The target is the regulatory protein RecX from the Chlorobium/Pelodictyon group.

Target sequence: MSASRHDGRKGRTSFQSTPEQALAHAFKLLGLRSHSRRELGEKLQRKGFEETHTARALERLMKLGLLDDRAFGLEFLQSRSRQKPAGRLKLQMELQKHGLERDLVDELLRDYDAKGPCLRAAEKKLRTLGSAPGPKEREKLIRFLSGRGFMWEEIREALNELLTENGEGYA

Starting nanobody (VHH), numbered sequentially along the chain: EVQLVESGGGLVQTGDSLRLSCAASGSDEKFYLTAWFRQAPGKQRELVARVSVNGNALYADFAKVRFTISRDTAKQTVYLQMSSLRPEDTAVYYCAVGVTYSGYWGQGTQVTVSS

Structure prediction before any mutation:
Amino acid sequence: MSASRHDGRKGRTSFQSTPEQALAHAFKLLGLRSHSRRELGEKLQRKGFEETHTARALERLMKLGLLDDRAFGLEFLQSRSRQKPAGRLKLQMELQKHGLERDLVDELLRDYDAKGPCLRAAEKKLRTLGSAPGPKEREKLIRFLSGRGFMWEEIREALNELLTENGEGYA
Amino acid sequence: EVQLVESGGGLVQTGDSLRLSCAASGSDEKFYLTAWFRQAPGKQRELVARVSVNGNALYADFAKVRFTISRDTAKQTVYLQMSSLRPEDTAVYYCAVGVTYSGYWGQGTQVTVSS
């Protein structure tokens, strides 16, 4: 692929893509946080590394265990759980945005139990709605939880738990 | 330029604990991947654990229960706490940071676990 251009005296102004430099840059990026394979590859290409050098760096990192999409997804979900509660649908979109394949995303979320997070989100929102929520406040709460990616069954259970003073649903 | 010093290895018995330390010096601490690798005689070097700057840690399967990686960003030091050591943990342990992985490994620290 072109090698006619060269200005590698002191390295003052020129960038040269090599497999070693791509690997070194990827290693620095991974030190900041985990990355998915696609995300890391895109960053290396945006930095100016040639596709073949990027591919070799990613392959090496995968063999060393430093680049693993399943491990990235698990870490993402663990870190995400400490933020605003979110339902399965929102987490699915966020994982896919980071470049994880759909089958892996489905696997990672297979056992995700959104009932607790949904209840916690509902409790917090309910405190902002005043003392005795009526039909309008119930509708606002449903829309809020739906916008956070929760499924109807999780929403319904949270409403049944919170909208009775002793844990019984209203008739 | 980054300099790595691993320490804390030694001869111990099965079931013992050890704490390995890796001190790094240099100007680019915020961009370092901090990781521990090990290499037993005749085997390829393998990842033990890594930790990101925000403190999230990932472990090899053999290490998940028995080992803990941590870092002290103020001291630019990464640690590997090893417990319930077994003879198969016998290896030279290396720490790795971003700038040194591209072709440089320090001397490592020997861990020997007797039965």

All structures and outcomes here are computed, so anything said about binding comes from a prediction of interface quality rather than from a measurement.

Step 1 makes two changes to the nanobody, S52->N in CDR2 and G98->A in CDR3. The starting design, which serves as the parent sequence, cannot be placed reliably on RecX, so neither old residue has known contacts. Computed binding stays about level, and the parent is kept. The variant's placement is also uncertain, so a polar amide and an extra methyl group are apparently not enough to define a binding mode.

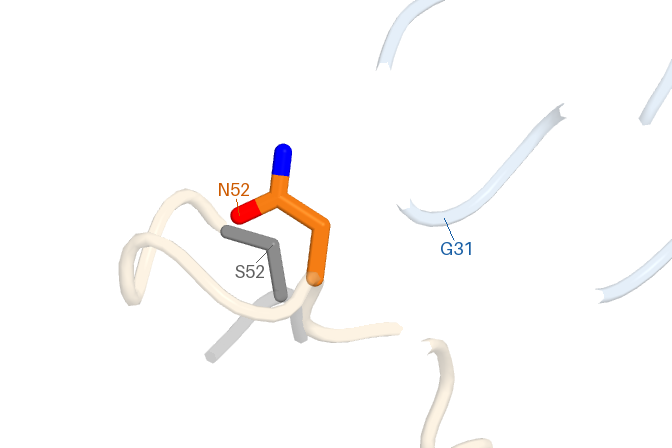
S52->N near target G31, with the old binder laid onto the new pose; in close-ups the old side chain is gray, the new one orange and target residues blue. Throughout, dashed lines are the polar contacts of just the one model drawn; the text goes by what most predictions agree on, which may be fewer bonds.

Step 2 tries G98->A alone, again at a glycine with no assignable partner. The variant scores about the same as the parent sequence and is not carried forward. Alanine restricts the backbone more than glycine does, but the model still finds no dependable way to dock the nanobody.

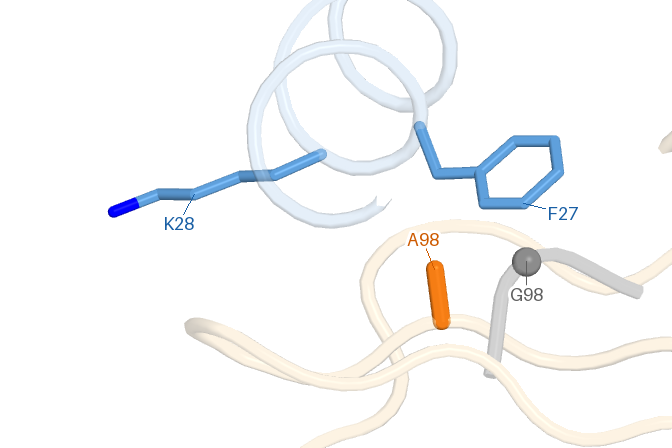
G98->A with target F27 and K28.

Step 3 combines K30->N in CDR1 with R50->W in CDR2, two basic residues whose contacts are undefined in the parent. The pair underperforms in silico and is dropped. Docking remains uncertain, which leaves no way to tell whether the lost positive charge or the bulky indole is responsible.

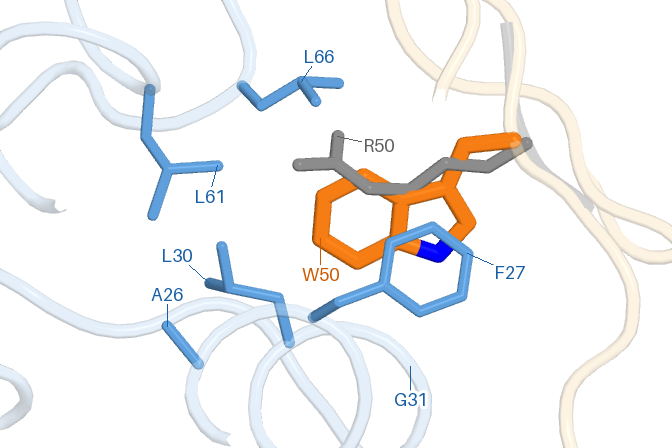
R50->W with target F27, L30, G31 and L66, the old binder overlaid on the new pose.

Step 4 pairs L33->D in CDR1 with G98->L in CDR3. Neither old residue has an established contact. Computed binding goes down, and the parent stays. One change trades a hydrophobic side chain for an acid and the other adds bulk where there was none, but no reliable complex emerges to show which matters.

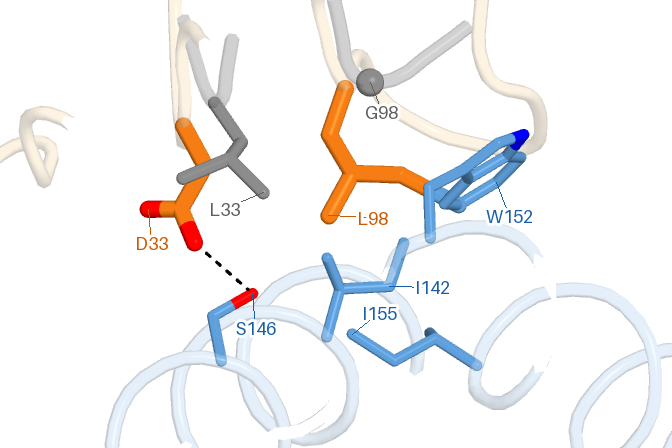
L33->D and G98->L with target I142, S146, W152 and I155, the old binder overlaid on the new pose.

In step 5, R50->Y comes with A96->N at the base of CDR3, both at positions without known partners. This variant scores below the parent sequence and is set aside, with its placement unresolved. It is the second time an aromatic at position 50 accompanies a decline, although each time another change could be the cause.

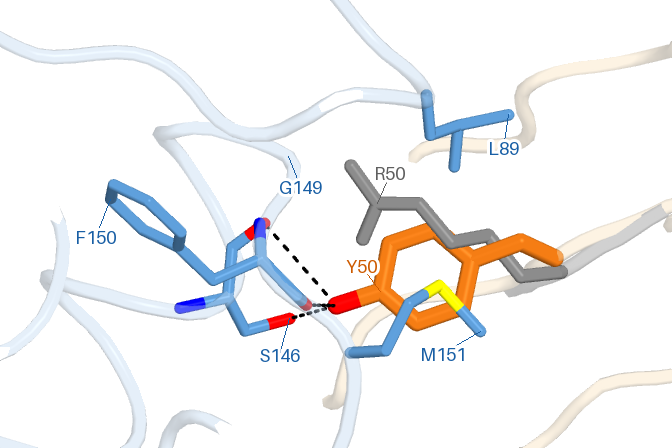
R50->Y with target L89, S146, F150 and M151, the old binder overlaid on the new pose.

Step 6 changes neighboring CDR1 residues, Y32->Q and L33->K, whose contacts the parent model leaves open. The result underperforms the parent in silico and is discarded. There is still no trustworthy pose. Replacing a ring and a branched hydrocarbon with flexible polar chains may remove a surface that could otherwise be buried against the target.

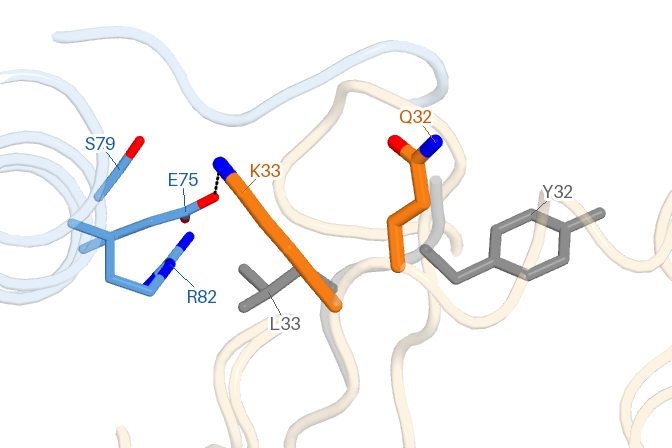
Y32->Q and L33->K with target E75, S79 and R82, the old binder overlaid on the new pose.

Step 7 makes the single change L33->S, at the same leucine with no assigned partner. Computed binding goes down, so the leucine stays. The variant does not dock convincingly, but this time the decline belongs to one position. Serine is small and uncharged, which suggests that losing hydrophobic bulk at 33 is costly even when no charge is introduced.

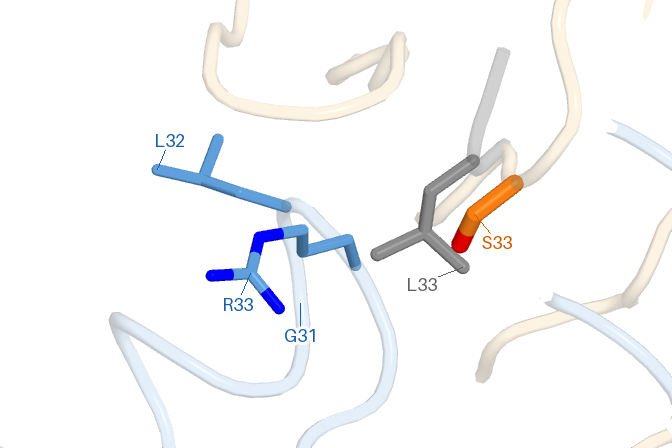
L33->S with target G31, L32 and R33, the old binder overlaid on the new pose.

Step 8 is F31->W in CDR1, where the phenylalanine has no known contact. The variant scores on a par with the parent sequence, which is retained. W31 makes no consistent contact with RecX, so the larger ring probably has nothing to add to an interface.

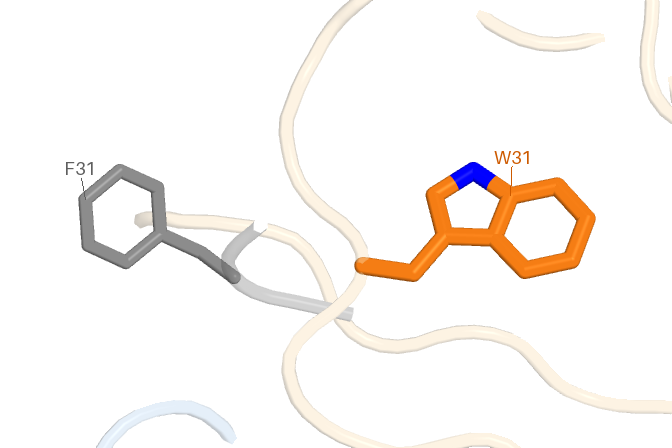
F31->W with the old binder overlaid on the new pose, and no target residue close enough to draw.

Step 9 combines Y32->H with L33->D, the contacts of both old residues still being undefined. The variant scores below the parent and is dropped. Its placement is unreliable, and the histidine's own effect cannot be separated. Every replacement of L33 so far has been polar and has come with a decline, consistent with a preference for a nonpolar side chain there.

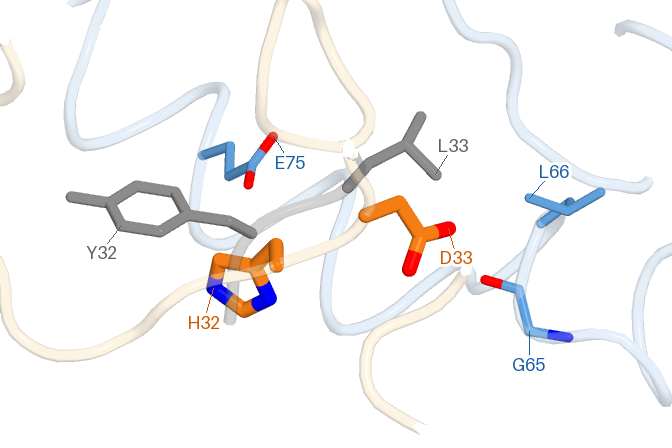
Y32->H and L33->D with target G65, L66 and E75, the old binder overlaid on the new pose.

Step 10 joins N56->Q in CDR2 with Y101->A in CDR3. Neither old residue has an established partner. The variant outperforms the parent in silico and becomes the new parent sequence.

The nanobody now has a well-defined position on RecX. Q56 hydrogen-bonds to target S34, including its backbone, and lies against target E75. A101 rests on the helix carrying target E20 and L23. Glutamine's extra methylene may let the amide reach the S34 loop, while alanine may fit against the helix where tyrosine is too large. Since the changes arrive together, neither can be given the credit.

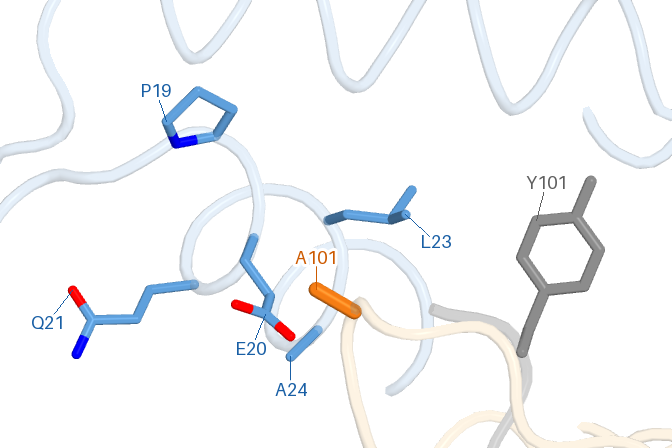
Y101->A with target E20, L23 and A24, the old binder overlaid on the new pose.

Step 11 applies Q56->N and G98->A. In the parent, Q56 hydrogen-bonds to target S34 and touches target E75, while G98 only grazes target F27 and K28. Computed binding goes down, and both changes are discarded. The defined pose disappears even though A101 is still present. A plausible reading is that the shorter asparagine cannot reach S34, but the accompanying alanine prevents a clean assignment.

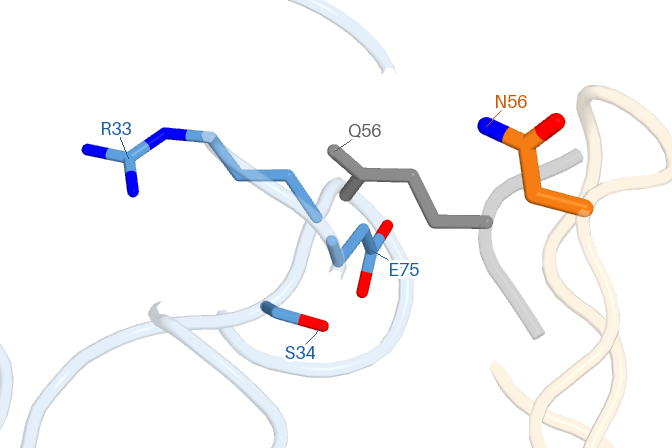
Q56->N with target R33, S34 and E75.

Step 12 is A57->G in CDR2, removing a methyl group from a residue that just brushes target E75. The variant underperforms in silico, so A57 stays. G57 has no persistent contact, and the effects spread along the loop. Binder S52 loses its hydrogen bond to the backbone of target L30, and binder S52 and N54 both come away from target R33, although binder V53 gains contact with target L32. Glycine's flexibility probably loosens the CDR2 shape that holds these residues in place.

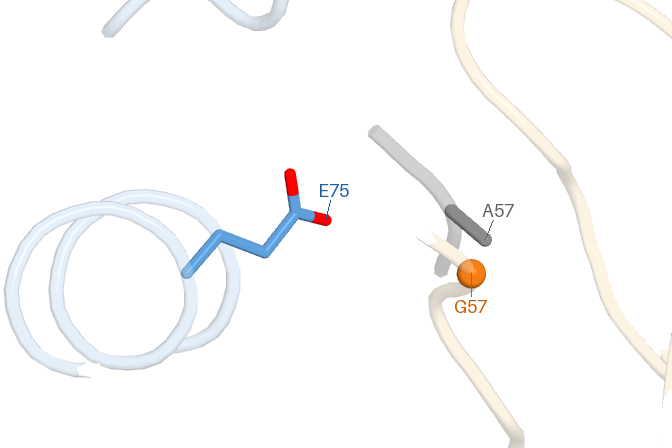
A57->G with target E75.

Step 13 makes T34->L in CDR1 and T100->G in CDR3. Binder T34 has no regular contact with RecX, and T100 lightly touches target A24 and F27. Computed binding goes up, and both changes enter the parent sequence.

L34 also stays off the target, and G100 keeps the same light touch. The new contacts appear elsewhere, with binder Y32 settling against target K28 and binder V53 against target L32. Position 34 usually faces the core of a nanobody, so leucine may support CDR1 from beneath, while glycine may let CDR3 adjust to the helix. The contacts do not distinguish these possibilities.

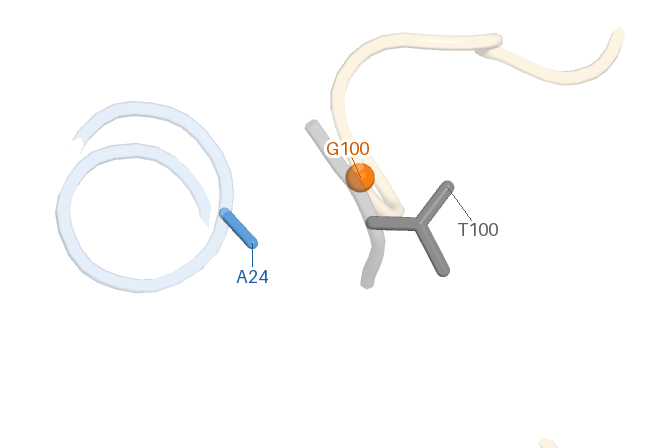
T100->G with target A24.

Step 14 is L58->R in CDR2, where the leucine sits against target A71. The variant scores far below the parent sequence and is dropped.

Locally the arginine looks well accommodated. It keeps the A71 contact, forms a salt bridge with target E75, and hydrogen-bonds to target S34 and the backbone of target L66. However, binder R50 loses its own hydrogen bond to that L66 backbone, and binder L33 and S52 lose their packing and backbone hydrogen bond, respectively, with target L30. The long charged side chain seems to compete with R50 and unseat its neighbors, at a cost the new polar contacts do not repay.

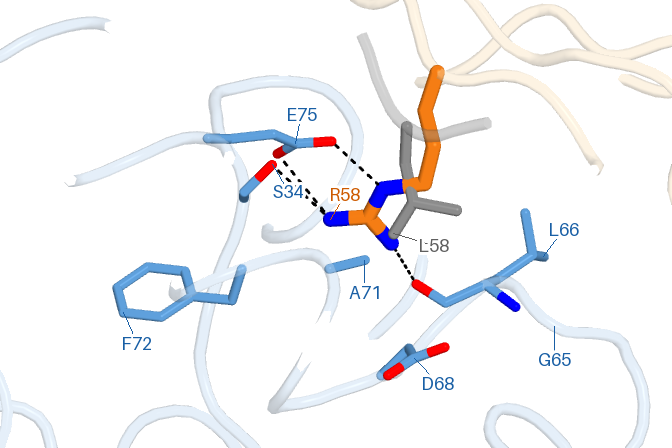
L58->R with target S34, L66, A71 and E75.

Step 15 tries G98->A on the current parent, in which the glycine has only glancing contact with target F27. The variant outperforms the parent in silico and replaces it.

A98 now packs against the F27 ring. Binder Q56 also gains packing on target S34 and binder A101 on target A24, while the framework residue F37 loses contact with target L66. The methyl group likely fills a small gap beside the aromatic ring. The same change made little difference in step 2, which suggests that it helps only once the rest of the nanobody holds CDR3 against this helix.

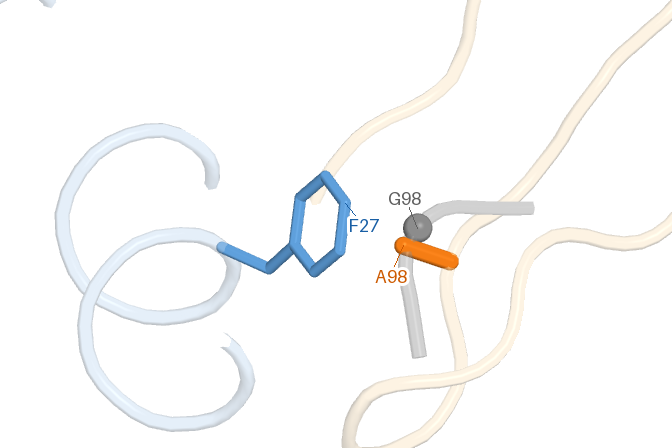
G98->A with target F27.

Step 16 is S102->T in CDR3, at a serine with no lasting target contact. Computed binding is essentially unchanged, and the parent sequence is kept. T102 stays clear of RecX too, although the adjacent A101 picks up contact with target L23. A conservative change outside the contact surface probably has little to act on.

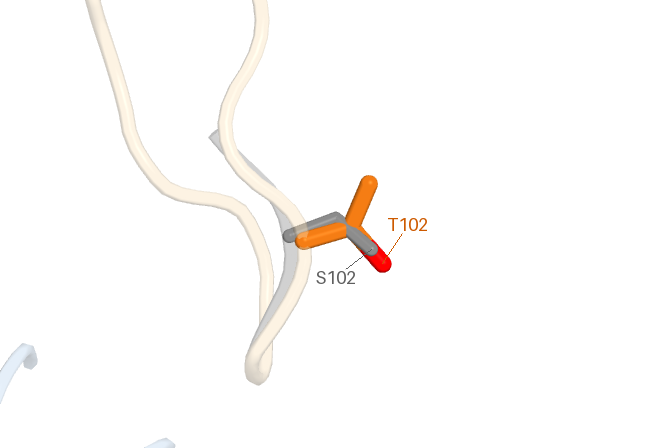
S102->T, with no target residue close enough to draw.

Step 17 makes L58->R in the parent that now carries A98, where L58 still rests on target A71. Computed binding goes down sharply, and the leucine is retained. This time the model cannot place the nanobody with confidence at all. Two large declines from the same single change suggest that this spot suits a compact nonpolar side chain, despite the acidic target residues nearby.

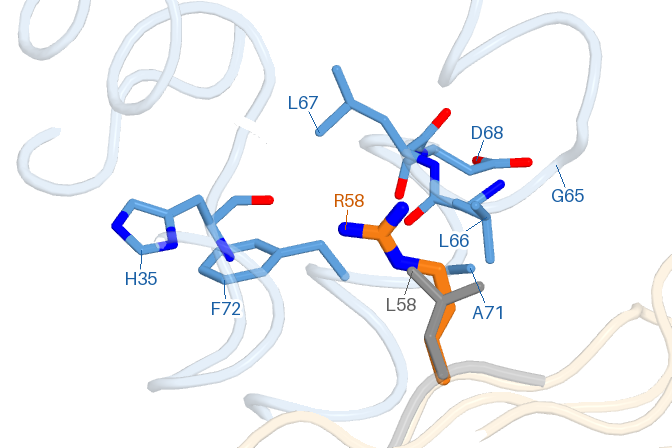
L58->R with target L66, D68, A71 and F72, the variant overlaid on the earlier design's pose.

Step 18 combines Y32->W with S52->N. Binder Y32 lies across target K28, G31 and L32, while binder S52 hydrogen-bonds to the backbone of target L30 and packs against target G31 and R33. The variant underperforms by a wide margin in silico and is not kept.

W32 still touches K28 and L32 but no longer G31. N52 keeps only G31 and lacks the hydrogen bond. Further along CDR2, N54 leaves target R33, and Q56 loses its packing and backbone hydrogen bond with target S34, while binder F37 regains target L66. Target G31 has no side chain and allows a close approach, so larger residues around it may push the loops away. Either change could be responsible.

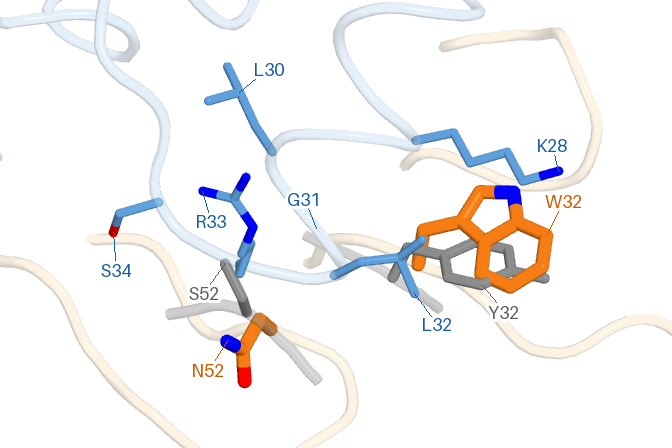
Y32->W and S52->N with target K28, L30, G31, L32, R33 and S34.

The best design overall is the one from step 15, carrying T34->L, N56->Q, G98->A, T100->G and Y101->A. It scores far above the starting nanobody and has a confidently predicted interface.

Final sequence: EVQLVESGGGLVQTGDSLRLSCAASGSDEKFYLLAWFRQAPGKQRELVARVSVNGQALYADFAKVRFTISRDTAKQTVYLQMSSLRPEDTAVYYCAVAVGASGYWGQGTQVTVSS

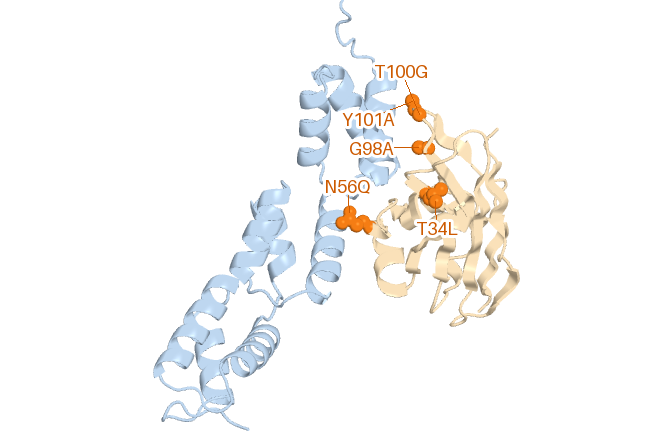
The whole final complex, with the target pale blue, the binder pale orange and side chains that differ from the start shown as orange spheres.

The predictions favor a nanobody that fits closely along the RecX helix from E20 to L32 and reaches the loops at R33–S34 and G65–L66. Against the helix they favor small CDR3 side chains, with A98 on target F27 and A101 on target E20 and A24. CDR1 supplies larger surfaces, with Y32 over target K28, G31 and L32, and L33 against target L30, G31 and L66. Binder L47 adds hydrophobic cover on target G65 and L66, as L58 does on target A71.

The favored polar contacts are largely to exposed target backbone and appear to depend on side-chain length. A small hydroxyl at binder S52 bonds to target L30, the longer amide of Q56 reaches target S34, and R50 bonds to both the L66 backbone and S34. Binder V53 pairs backbone to backbone with target G31, N54 leans on target R33, and framework K64 hydrogen-bonds to target Q78.

The clearest changes to avoid, according to the predictions, are arginine at 58, glycine at 57 and polar residues at 33. Enlarging 32 and 52 together is also strongly disfavored, while the evidence against asparagine at 56 or aromatics at 50 comes only from paired changes. A new salt bridge or hydrogen bond is not expected to help if it displaces the contacts that already hold the loops against RecX.